Designing a nanobody against ThiS: questions at a greasy, acidic strand

How does a binder grip a surface that is greasy and acidic at once? The target is ThiS, the small bacterial protein that carries sulfur in thiamine biosynthesis. At the site studied here, an exposed strand offers oily side chains beside carboxylates. Oily groups want to be covered by other oily groups, while carboxylates want a positive charge or a hydrogen bond. A side chain that suits one may be wasted on the other. The binder is a nanobody, and nothing here is measured in a laboratory: the structures are computed, and each effect is called from how a structure prediction model rates the interface.

Target sequence: MAGSSAGGLPAGPGFATFSAMAATIAIEVNGERREVPAPATVADLLARIGLDPRKVAVERNLEIVPRSTYATTALAAGDRLEIVHFIGGG

Starting nanobody sequence: QVQLVESGGGSVQAGGSLRLSCAASGYTSSIRWYGWFRQAPGKEREGVAALLVRSGRAYYADSVKGRFTVSLDNAKNTVYLQMNSLKPEDTALYYCAATSRPIIYIGSPSSYDYWGQGTQVTVSA

Predicted starting complex, target first:
């Protein structure tokens, strides 16, 4: 879609090169920087990386995200998340 | 470049308490996670607890929740495992572990790069 009318950000390395899909936000997950489509929730992030929300714990900005709120907790640029799975979840 | 030394193991009757210590030295400023693991005779090493240094938050295996507590003294670079209400099935060689890597599976031994020698805990009926 030209111009990405659904709130997309134009992107490109100094020319009119354009990211054809959605805008992204930069977040940190488990100490690594990641770009994720925006808007997104904690639930969306877990689905994207393939983790079962019933088997993980999530901290956002040093606070636990209650599991019941994963689908309504919006991610913002600069968020720092720790997503952990304790029991050897293979 | 990180060394871990456990202490505090011993023998105790069921219902008793022990506190294990893990002194970390070397390049400890990069550590993200500390973990406690245990290995009982004839069993594979299993995760007991893990602590995220950045938040100070600890996570526990279901079998020890409410009985074990992990804490970190950053000034001493020492991690503790307080074990209360001990049961015979808690008998094992207990290991301290650490990693600087970004990890998800905090109860998996393969997630951790540095290990102590282990300290024996024996709980008699």
């Amino acid at each position: 879609m030209a111009g990405s009318s659904a709130g997309g950000l134009p992107a490109g390395p100094g020319f009119a090169t354009f990211s054809a899909m959605a805008a992204t936000i930069a977040i940190e997950v488990n100490g690594e920087r990641r770009e994720v489509p925006a808007p997104a929730t904690v639930a969306d992030l877990l689905a994207r990386i393939g983790l079962d929300p019933r088997k993980v714990a999530v901290e956002r900005n040093l606070e636990i995200v209650p599991r019941s709120t994963y689908a309504t907790t919006a991610l913002a640029a600069g968020d720092r998340l720790e997503i952990v799975h304790f029991i050897g979840g293979g | 470049q990180v060394q871990l030394v456990e202490s505090g193991g011993g023998s105790v009757q069921a219902g008793g308490s022990l506190r294990l210590s893990c002194a970390a030295s070397g390049y400890t400023s990069s550590i993200r996670w500390y973990g406690w693991f245990r290995q009982a005779p004839g069993k594979e090493r299993e995760g007991v607890a893990a602590l995220l240094v950045r938040s100070g938050r600890a996570y526990y295996a279901d079998s020890v929740k409410g009985r074990f507590t992990v804490s970190l003294d950053n000034a001493k670079n020492t991690v503790y495992l307080q074990m209360n209400s001990l049961k015979p099935e808690d008998t094992a060689l207990y290991y301290c572990a650490a990693t600087s890597r970004p990890i998800i599976y905090i109860g998996s031994p393969s997630s951790y790069d540095y290990w102590g020698q282990g300290t024996q805990v024996t709980v008699s009926a």

Numbering runs sequentially along each chain. On the target, Glu82, Ile83, Val84 and His85 form the central strand, with Glu59 nearby and Asn30, Leu51, Phe86 and Ile87 in loops. In the starting nanobody, Arg32 in CDR1 pairs with target Glu82, Arg57 and Tyr59 in CDR2 reach target Glu59, and Ile104 and Ile106 in CDR3 cover target Val84 while bonding backbone to backbone with target His85. Each mutant below is compared with the best design so far, which at first is this starting design.

1. Take leucine 52 to asparagine, in CDR2. Does this mutant retain, exceed or fall short of the predicted binding of the best design so far? Prediction: it retains it, about equally, and the best design so far stays as it was. Leu52 rests against target Glu82, whereas Asn52 hydrogen-bonds to target Glu59. The modelled salt bridge from Arg57 to Glu59 disappears, so a polar gain may be offset by a charged loss.

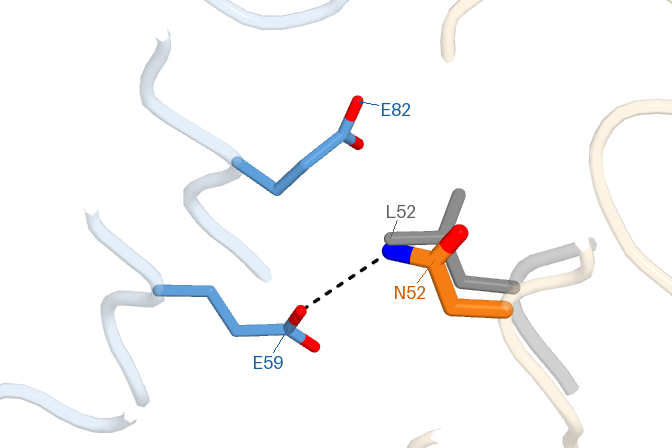
Leucine 52 to asparagine, with target Glu59 and Glu82; the old side chain is gray, the new one orange and the target blue. Each close-up shows one of several predicted models, with close polar atoms joined by dashes; the description keeps to bonds found in a majority of the models.

2. Is binding predicted to be better after isoleucine 104 to valine, in CDR3, or not? Prediction: better, yes. Val104 joins the best design so far. It keeps every contact of Ile104: target Leu51 and Val84, and the backbone pairing with target His85. The substitution removes a single carbon, and the contacts do not explain the gain.

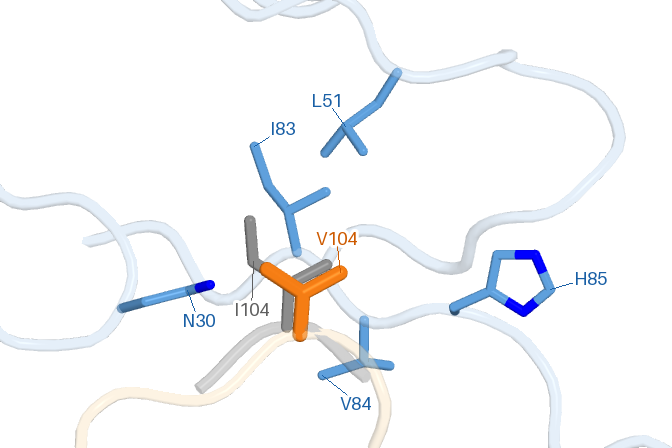
Isoleucine 104 to valine, with target Asn30, Leu51, Ile83, Val84 and His85.

3. What does arginine 32 to histidine, in CDR1, do to complex formation with the target? Prediction: complex formation is strongly disfavoured, and Arg32 stays. Arg32 makes a salt bridge with target Glu82 and a hydrogen bond to the backbone of target Asn30; His32 only grazes Glu82. The likely reason is charge, since histidine is mostly neutral near neutral pH and answers a carboxylate less firmly.

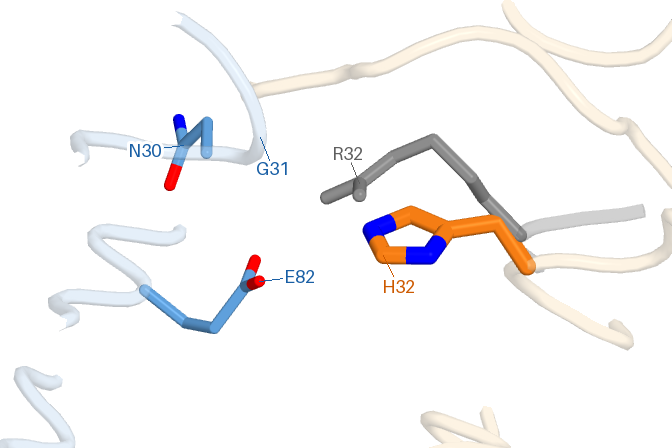
Arginine 32 to histidine, with target Asn30, Gly31 and Glu82.

4. Now combine arginine 32 to histidine with glycine 107 to aspartate, in CDR3. Would one anticipate this mutant to bind the target less well than the best design so far? Prediction: yes, much weaker binding is anticipated, and neither substitution is kept. His32 again has only slight contact with target Glu82, while Asp107 gains contact with target Phe86. The lost salt bridge probably matters here too, as in mutant 3, but this pair cannot show what Asp107 contributes.

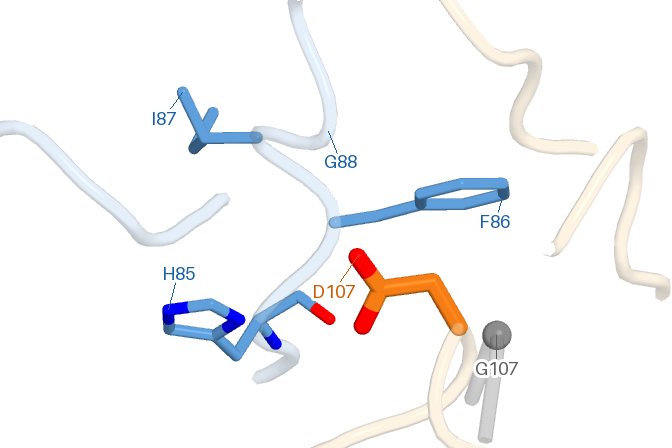
Glycine 107 to aspartate, with target His85, Phe86, Ile87 and Gly88.

5. What do proline 102 to isoleucine and isoleucine 106 to alanine, both in CDR3, do to predicted affinity for the target? Prediction: they lower it, and the best design so far stands. Ile102 still touches target Asn30 and Glu32, as Pro102 does. Ala106 keeps a backbone bond with target His85 but loses the side-chain contacts with target Val84 and Ile87. Less oily surface at 106 is a plausible cause, though the two substitutions are not separated.

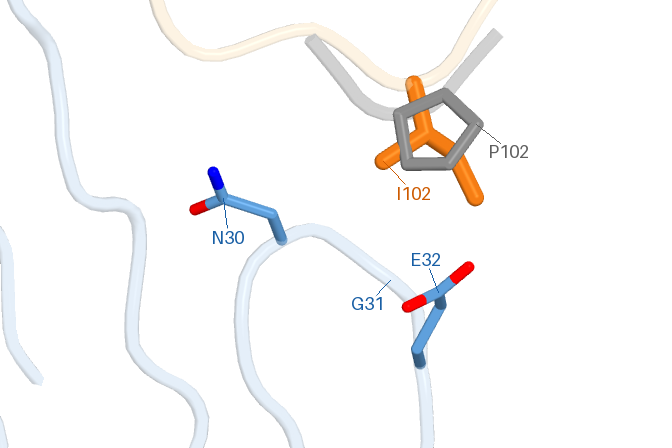
Proline 102 to isoleucine, with target Asn30, Gly31 and Glu32.

6. Consider arginine 32 to serine together with proline 102 to arginine. Does this mutant retain, exceed or fall short of the predicted binding of the best design so far? Prediction: it falls far short, and both substitutions are dropped. The model no longer places either new side chain with confidence, so there are no new contacts to read. Serine has no charge to offer target Glu82, which may contribute, but the share of each substitution is unknown.

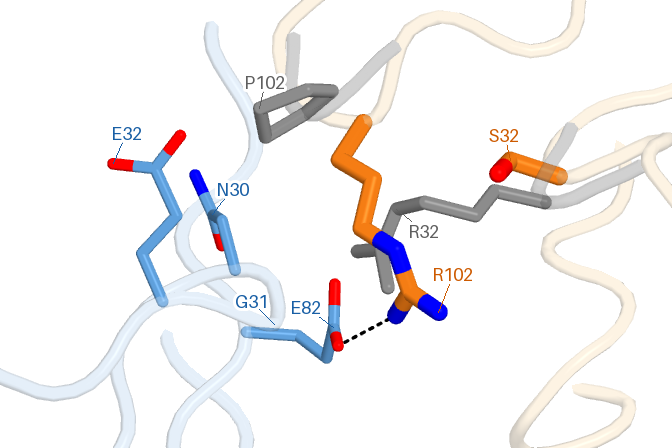
Arginine 32 to serine and proline 102 to arginine, with target Asn30, Gly31, Glu32 and Glu82.

7. Is binding predicted to be better after glycine 107 to aspartate alone, or not? Prediction: not; it is worse, and Gly107 stays. Yet the contacts look richer. Gly107 merely brushes target Ile87, while Asp107 lies against target Phe86 and hydrogen-bonds to the backbone of Ile87 and Gly88. The contacts do not explain this result, a reminder that adding them does not guarantee a better prediction.

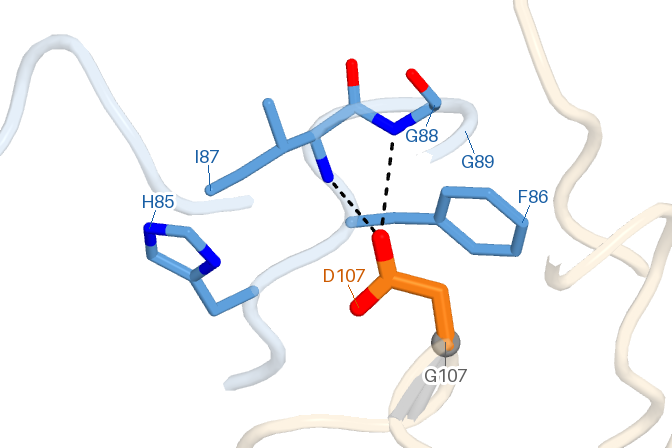
Glycine 107 to aspartate, with target His85, Phe86, Ile87, Gly88 and Gly89.

8. What does tyrosine 105 to arginine, in CDR3, do to complex formation with the target? Prediction: complex formation is disfavoured, and Tyr105 remains. Tyr105 lies against target His85, and Arg105 has only a marginal contact there. Tyr59 gains contact with target Phe86, but that does not rescue the mutant. Losing an aromatic ring beside the histidine is the likely reason.

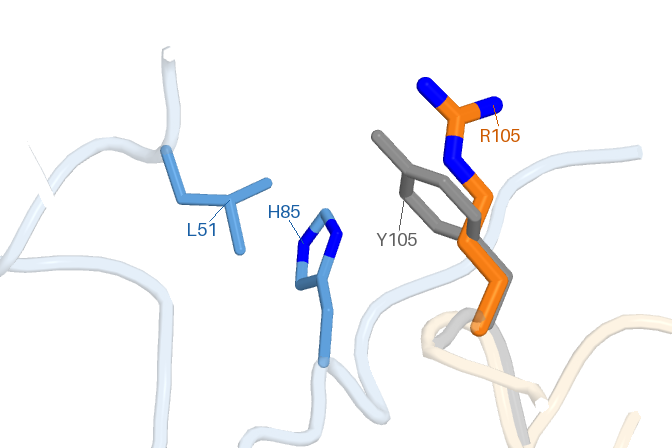
Tyrosine 105 to arginine, with target Leu51 and His85.

9. Take alanine 50 to threonine and leucine 52 to methionine, both in CDR2. Would one anticipate this mutant to bind the target less well than the best design so far? Prediction: yes, much weaker binding is anticipated, and neither substitution is carried forward. Met52 covers target Glu82 just as Leu52 does. Thr50 loses only the slight contact Ala50 has with target Ile87. Such small changes do not explain so large a drop, and the pair cannot say which substitution is responsible.

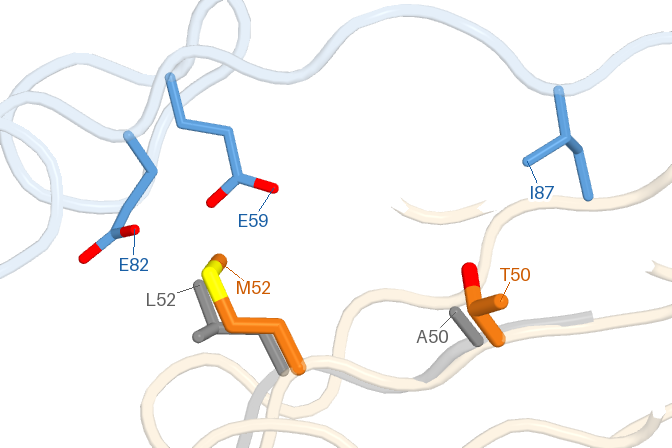
Alanine 50 to threonine and leucine 52 to methionine, with target Glu59, Glu82 and Ile87.

10. What do valine 104 to isoleucine and tyrosine 105 to arginine do to predicted affinity for the target? Prediction: they lower it, so Val104 and Tyr105 stay. Ile104 keeps target Val84 and the backbone pairing with His85 but loses Leu51. Arg105 this time hydrogen-bonds to target His85, yet the result is still worse. That agrees with mutants 2 and 8, where Val104 is preferred to Ile104 and Tyr105 to Arg105; a polar bond apparently does not replace the ring.

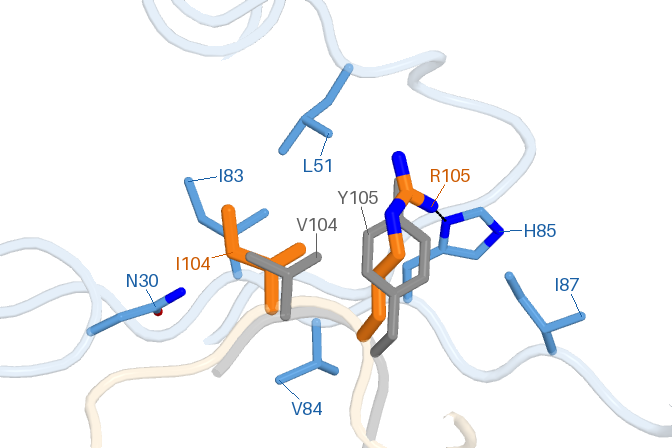
Valine 104 to isoleucine and tyrosine 105 to arginine, with target Asn30, Leu51, Ile83, Val84, His85 and Ile87.

11. Consider leucine 52 to isoleucine with arginine 54 to proline, both in CDR2. Does this mutant retain, exceed or fall short of the predicted binding of the best design so far? Prediction: it falls short, and the best design so far is unchanged. Ile52 still rests against target Glu82. Arg54 has a salt bridge with Glu82, despite sitting near the like-charged target Arg80, and Pro54 has no lasting contact. Loss of a positive charge is a plausible reason, though the pair leaves it unproven.

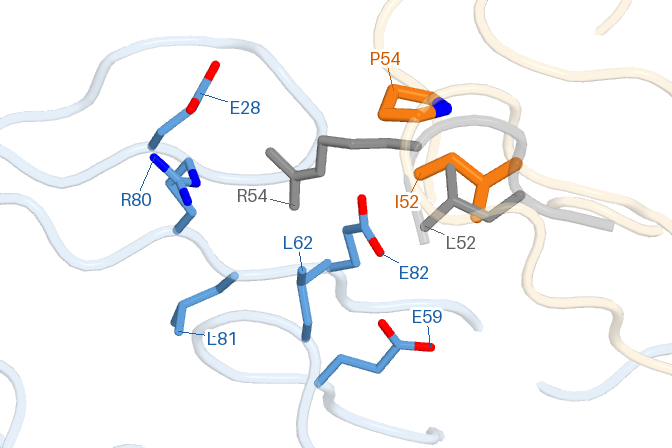
Leucine 52 to isoleucine and arginine 54 to proline, with target Glu28, Glu59, Leu62, Arg80, Leu81 and Glu82.

12. Is binding predicted to be better after leucine 52 to asparagine and valine 104 to leucine together, or not? Prediction: better, yes. Both Asn52 and Leu104 enter the best design so far. Asn52 hydrogen-bonds to target Glu59 and Glu82, and Leu104 touches Leu51, Ile83, Val84 and His85, two more target residues than Val104 reaches. Asparagine alone is about neutral in mutant 1, so the added oily contact of Leu104 may matter more, but leucine is not tested alone.

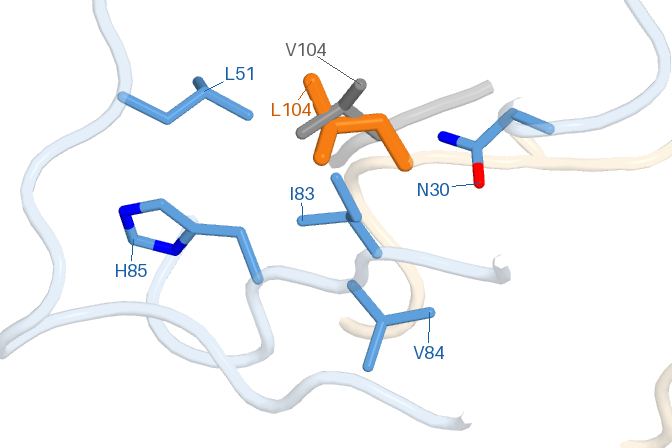
Valine 104 to leucine, with target Asn30, Leu51, Ile83, Val84 and His85.

13. What does isoleucine 106 to phenylalanine, in CDR3, do to complex formation with the target? Prediction: complex formation is strongly disfavoured, and Ile106 stays. Phe106 still covers target Val84 and Phe86, but the backbone bond with target His85 is gone, and neighbouring Leu104 loses Leu51 and Val84. The bulkier ring probably disturbs its surroundings.

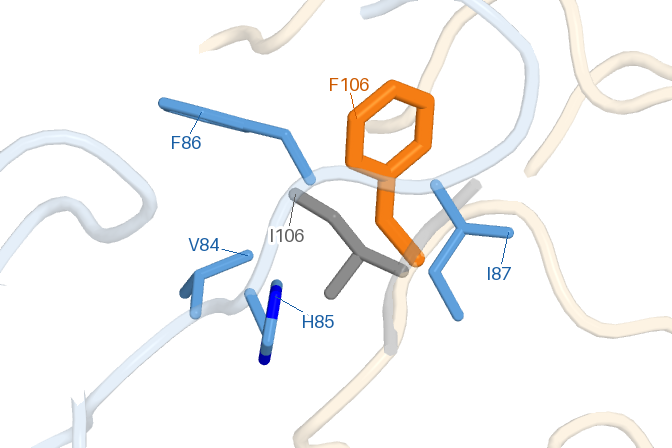
Isoleucine 106 to phenylalanine, with target Val84, His85, Phe86 and Ile87.

14. Take tyrosine 59 to phenylalanine, in CDR2. Would one anticipate this mutant to bind the target less well than the best design so far? Prediction: yes, much weaker binding is anticipated, and Tyr59 is kept. Phe59 holds the same contacts with target Ala57, Val84 and Phe86. What goes is the hydrogen bond to target Glu59, along with the one Asn52 makes there. Phenylalanine lacks the hydroxyl, which likely leaves the carboxylate less well satisfied.

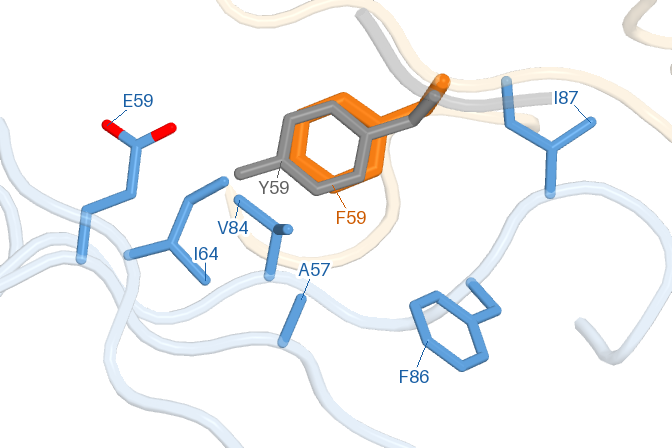
Tyrosine 59 to phenylalanine, with target Ala57, Glu59, Ile64, Val84, Phe86 and Ile87.

15. What do arginine 32 to histidine and asparagine 52 to lysine do to predicted affinity for the target? Prediction: they raise it, and His32 and Lys52 join the best design so far. Lys52 forms salt bridges with target Glu59 and Glu82, while His32 now hydrogen-bonds to Glu82. Histidine is costly in mutant 3, where residue 52 is leucine, so the positive charge of Lys52 may compensate here. Lysine is not tested alone.

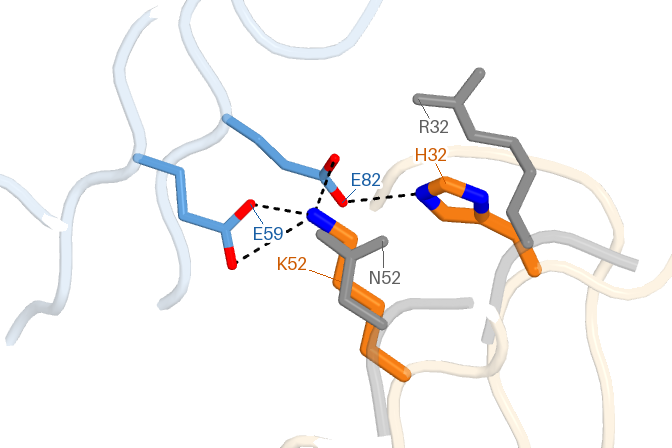
Arginine 32 to histidine and asparagine 52 to lysine, with target Glu59 and Glu82.

16. Finally, consider tyrosine 59 to arginine with tyrosine 105 to valine. Does this mutant retain, exceed or fall short of the predicted binding of the best design so far? Prediction: it falls far short, and both tyrosines stay. They cover target Val84 and Phe86, and His85, respectively; neither replacement is placed with confidence. Losing two aromatic rings is a plausible cause, but the shares cannot be divided.

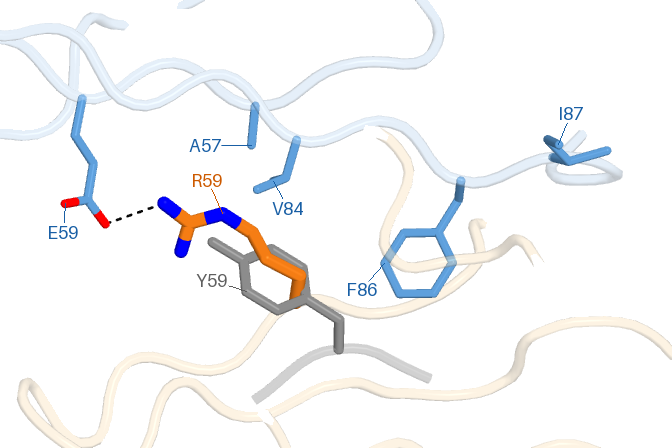
Tyrosine 59 to arginine, with target Ala57, Glu59, Val84, Phe86 and Ile87.

The overall best is therefore the design from mutant 15, which carries His32, Lys52 and Leu104 and is predicted to be far better than the start.

Final nanobody sequence: QVQLVESGGGSVQAGGSLRLSCAASGYTSSIHWYGWFRQAPGKEREGVAALKVRSGRAYYADSVKGRFTVSLDNAKNTVYLQMNSLKPEDTALYYCAATSRPILYIGSPSSYDYWGQGTQVTVSA

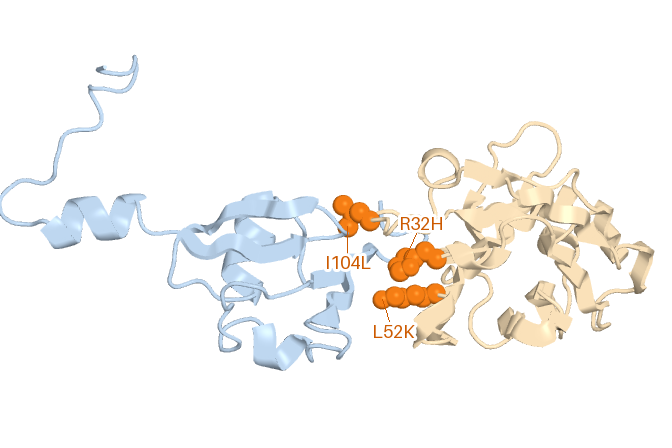
The whole final complex, target pale blue and nanobody pale orange, with the side chains that differ from the start, His32, Lys52 and Leu104, as orange spheres.

What does this target want from a binder? The predictions favor an oily centre with positive charge beside it. At 104, a branched aliphatic side chain should cover target Leu51 and Val84: valine improves on isoleucine, and leucine appears in a better pair. At 106, isoleucine is best kept, since phenylalanine alone is much worse and alanine belongs to a losing pair. Facing target Glu59 and Glu82, position 52 seems to suit lysine, with asparagine about neutral on its own. Position 32 depends on its partner: arginine is preferred beside Leu52, while histidine is accepted beside Lys52. Tyrosine is favored at 59, where phenylalanine is much worse, and at 105, where arginine is worse even when it bonds to target His85. The predictions advise against aspartate at 107, whatever contacts it gains. They also urge caution, without settling the blame, over proline at 54, threonine at 50 and arginine at 102, each seen only in a losing pair.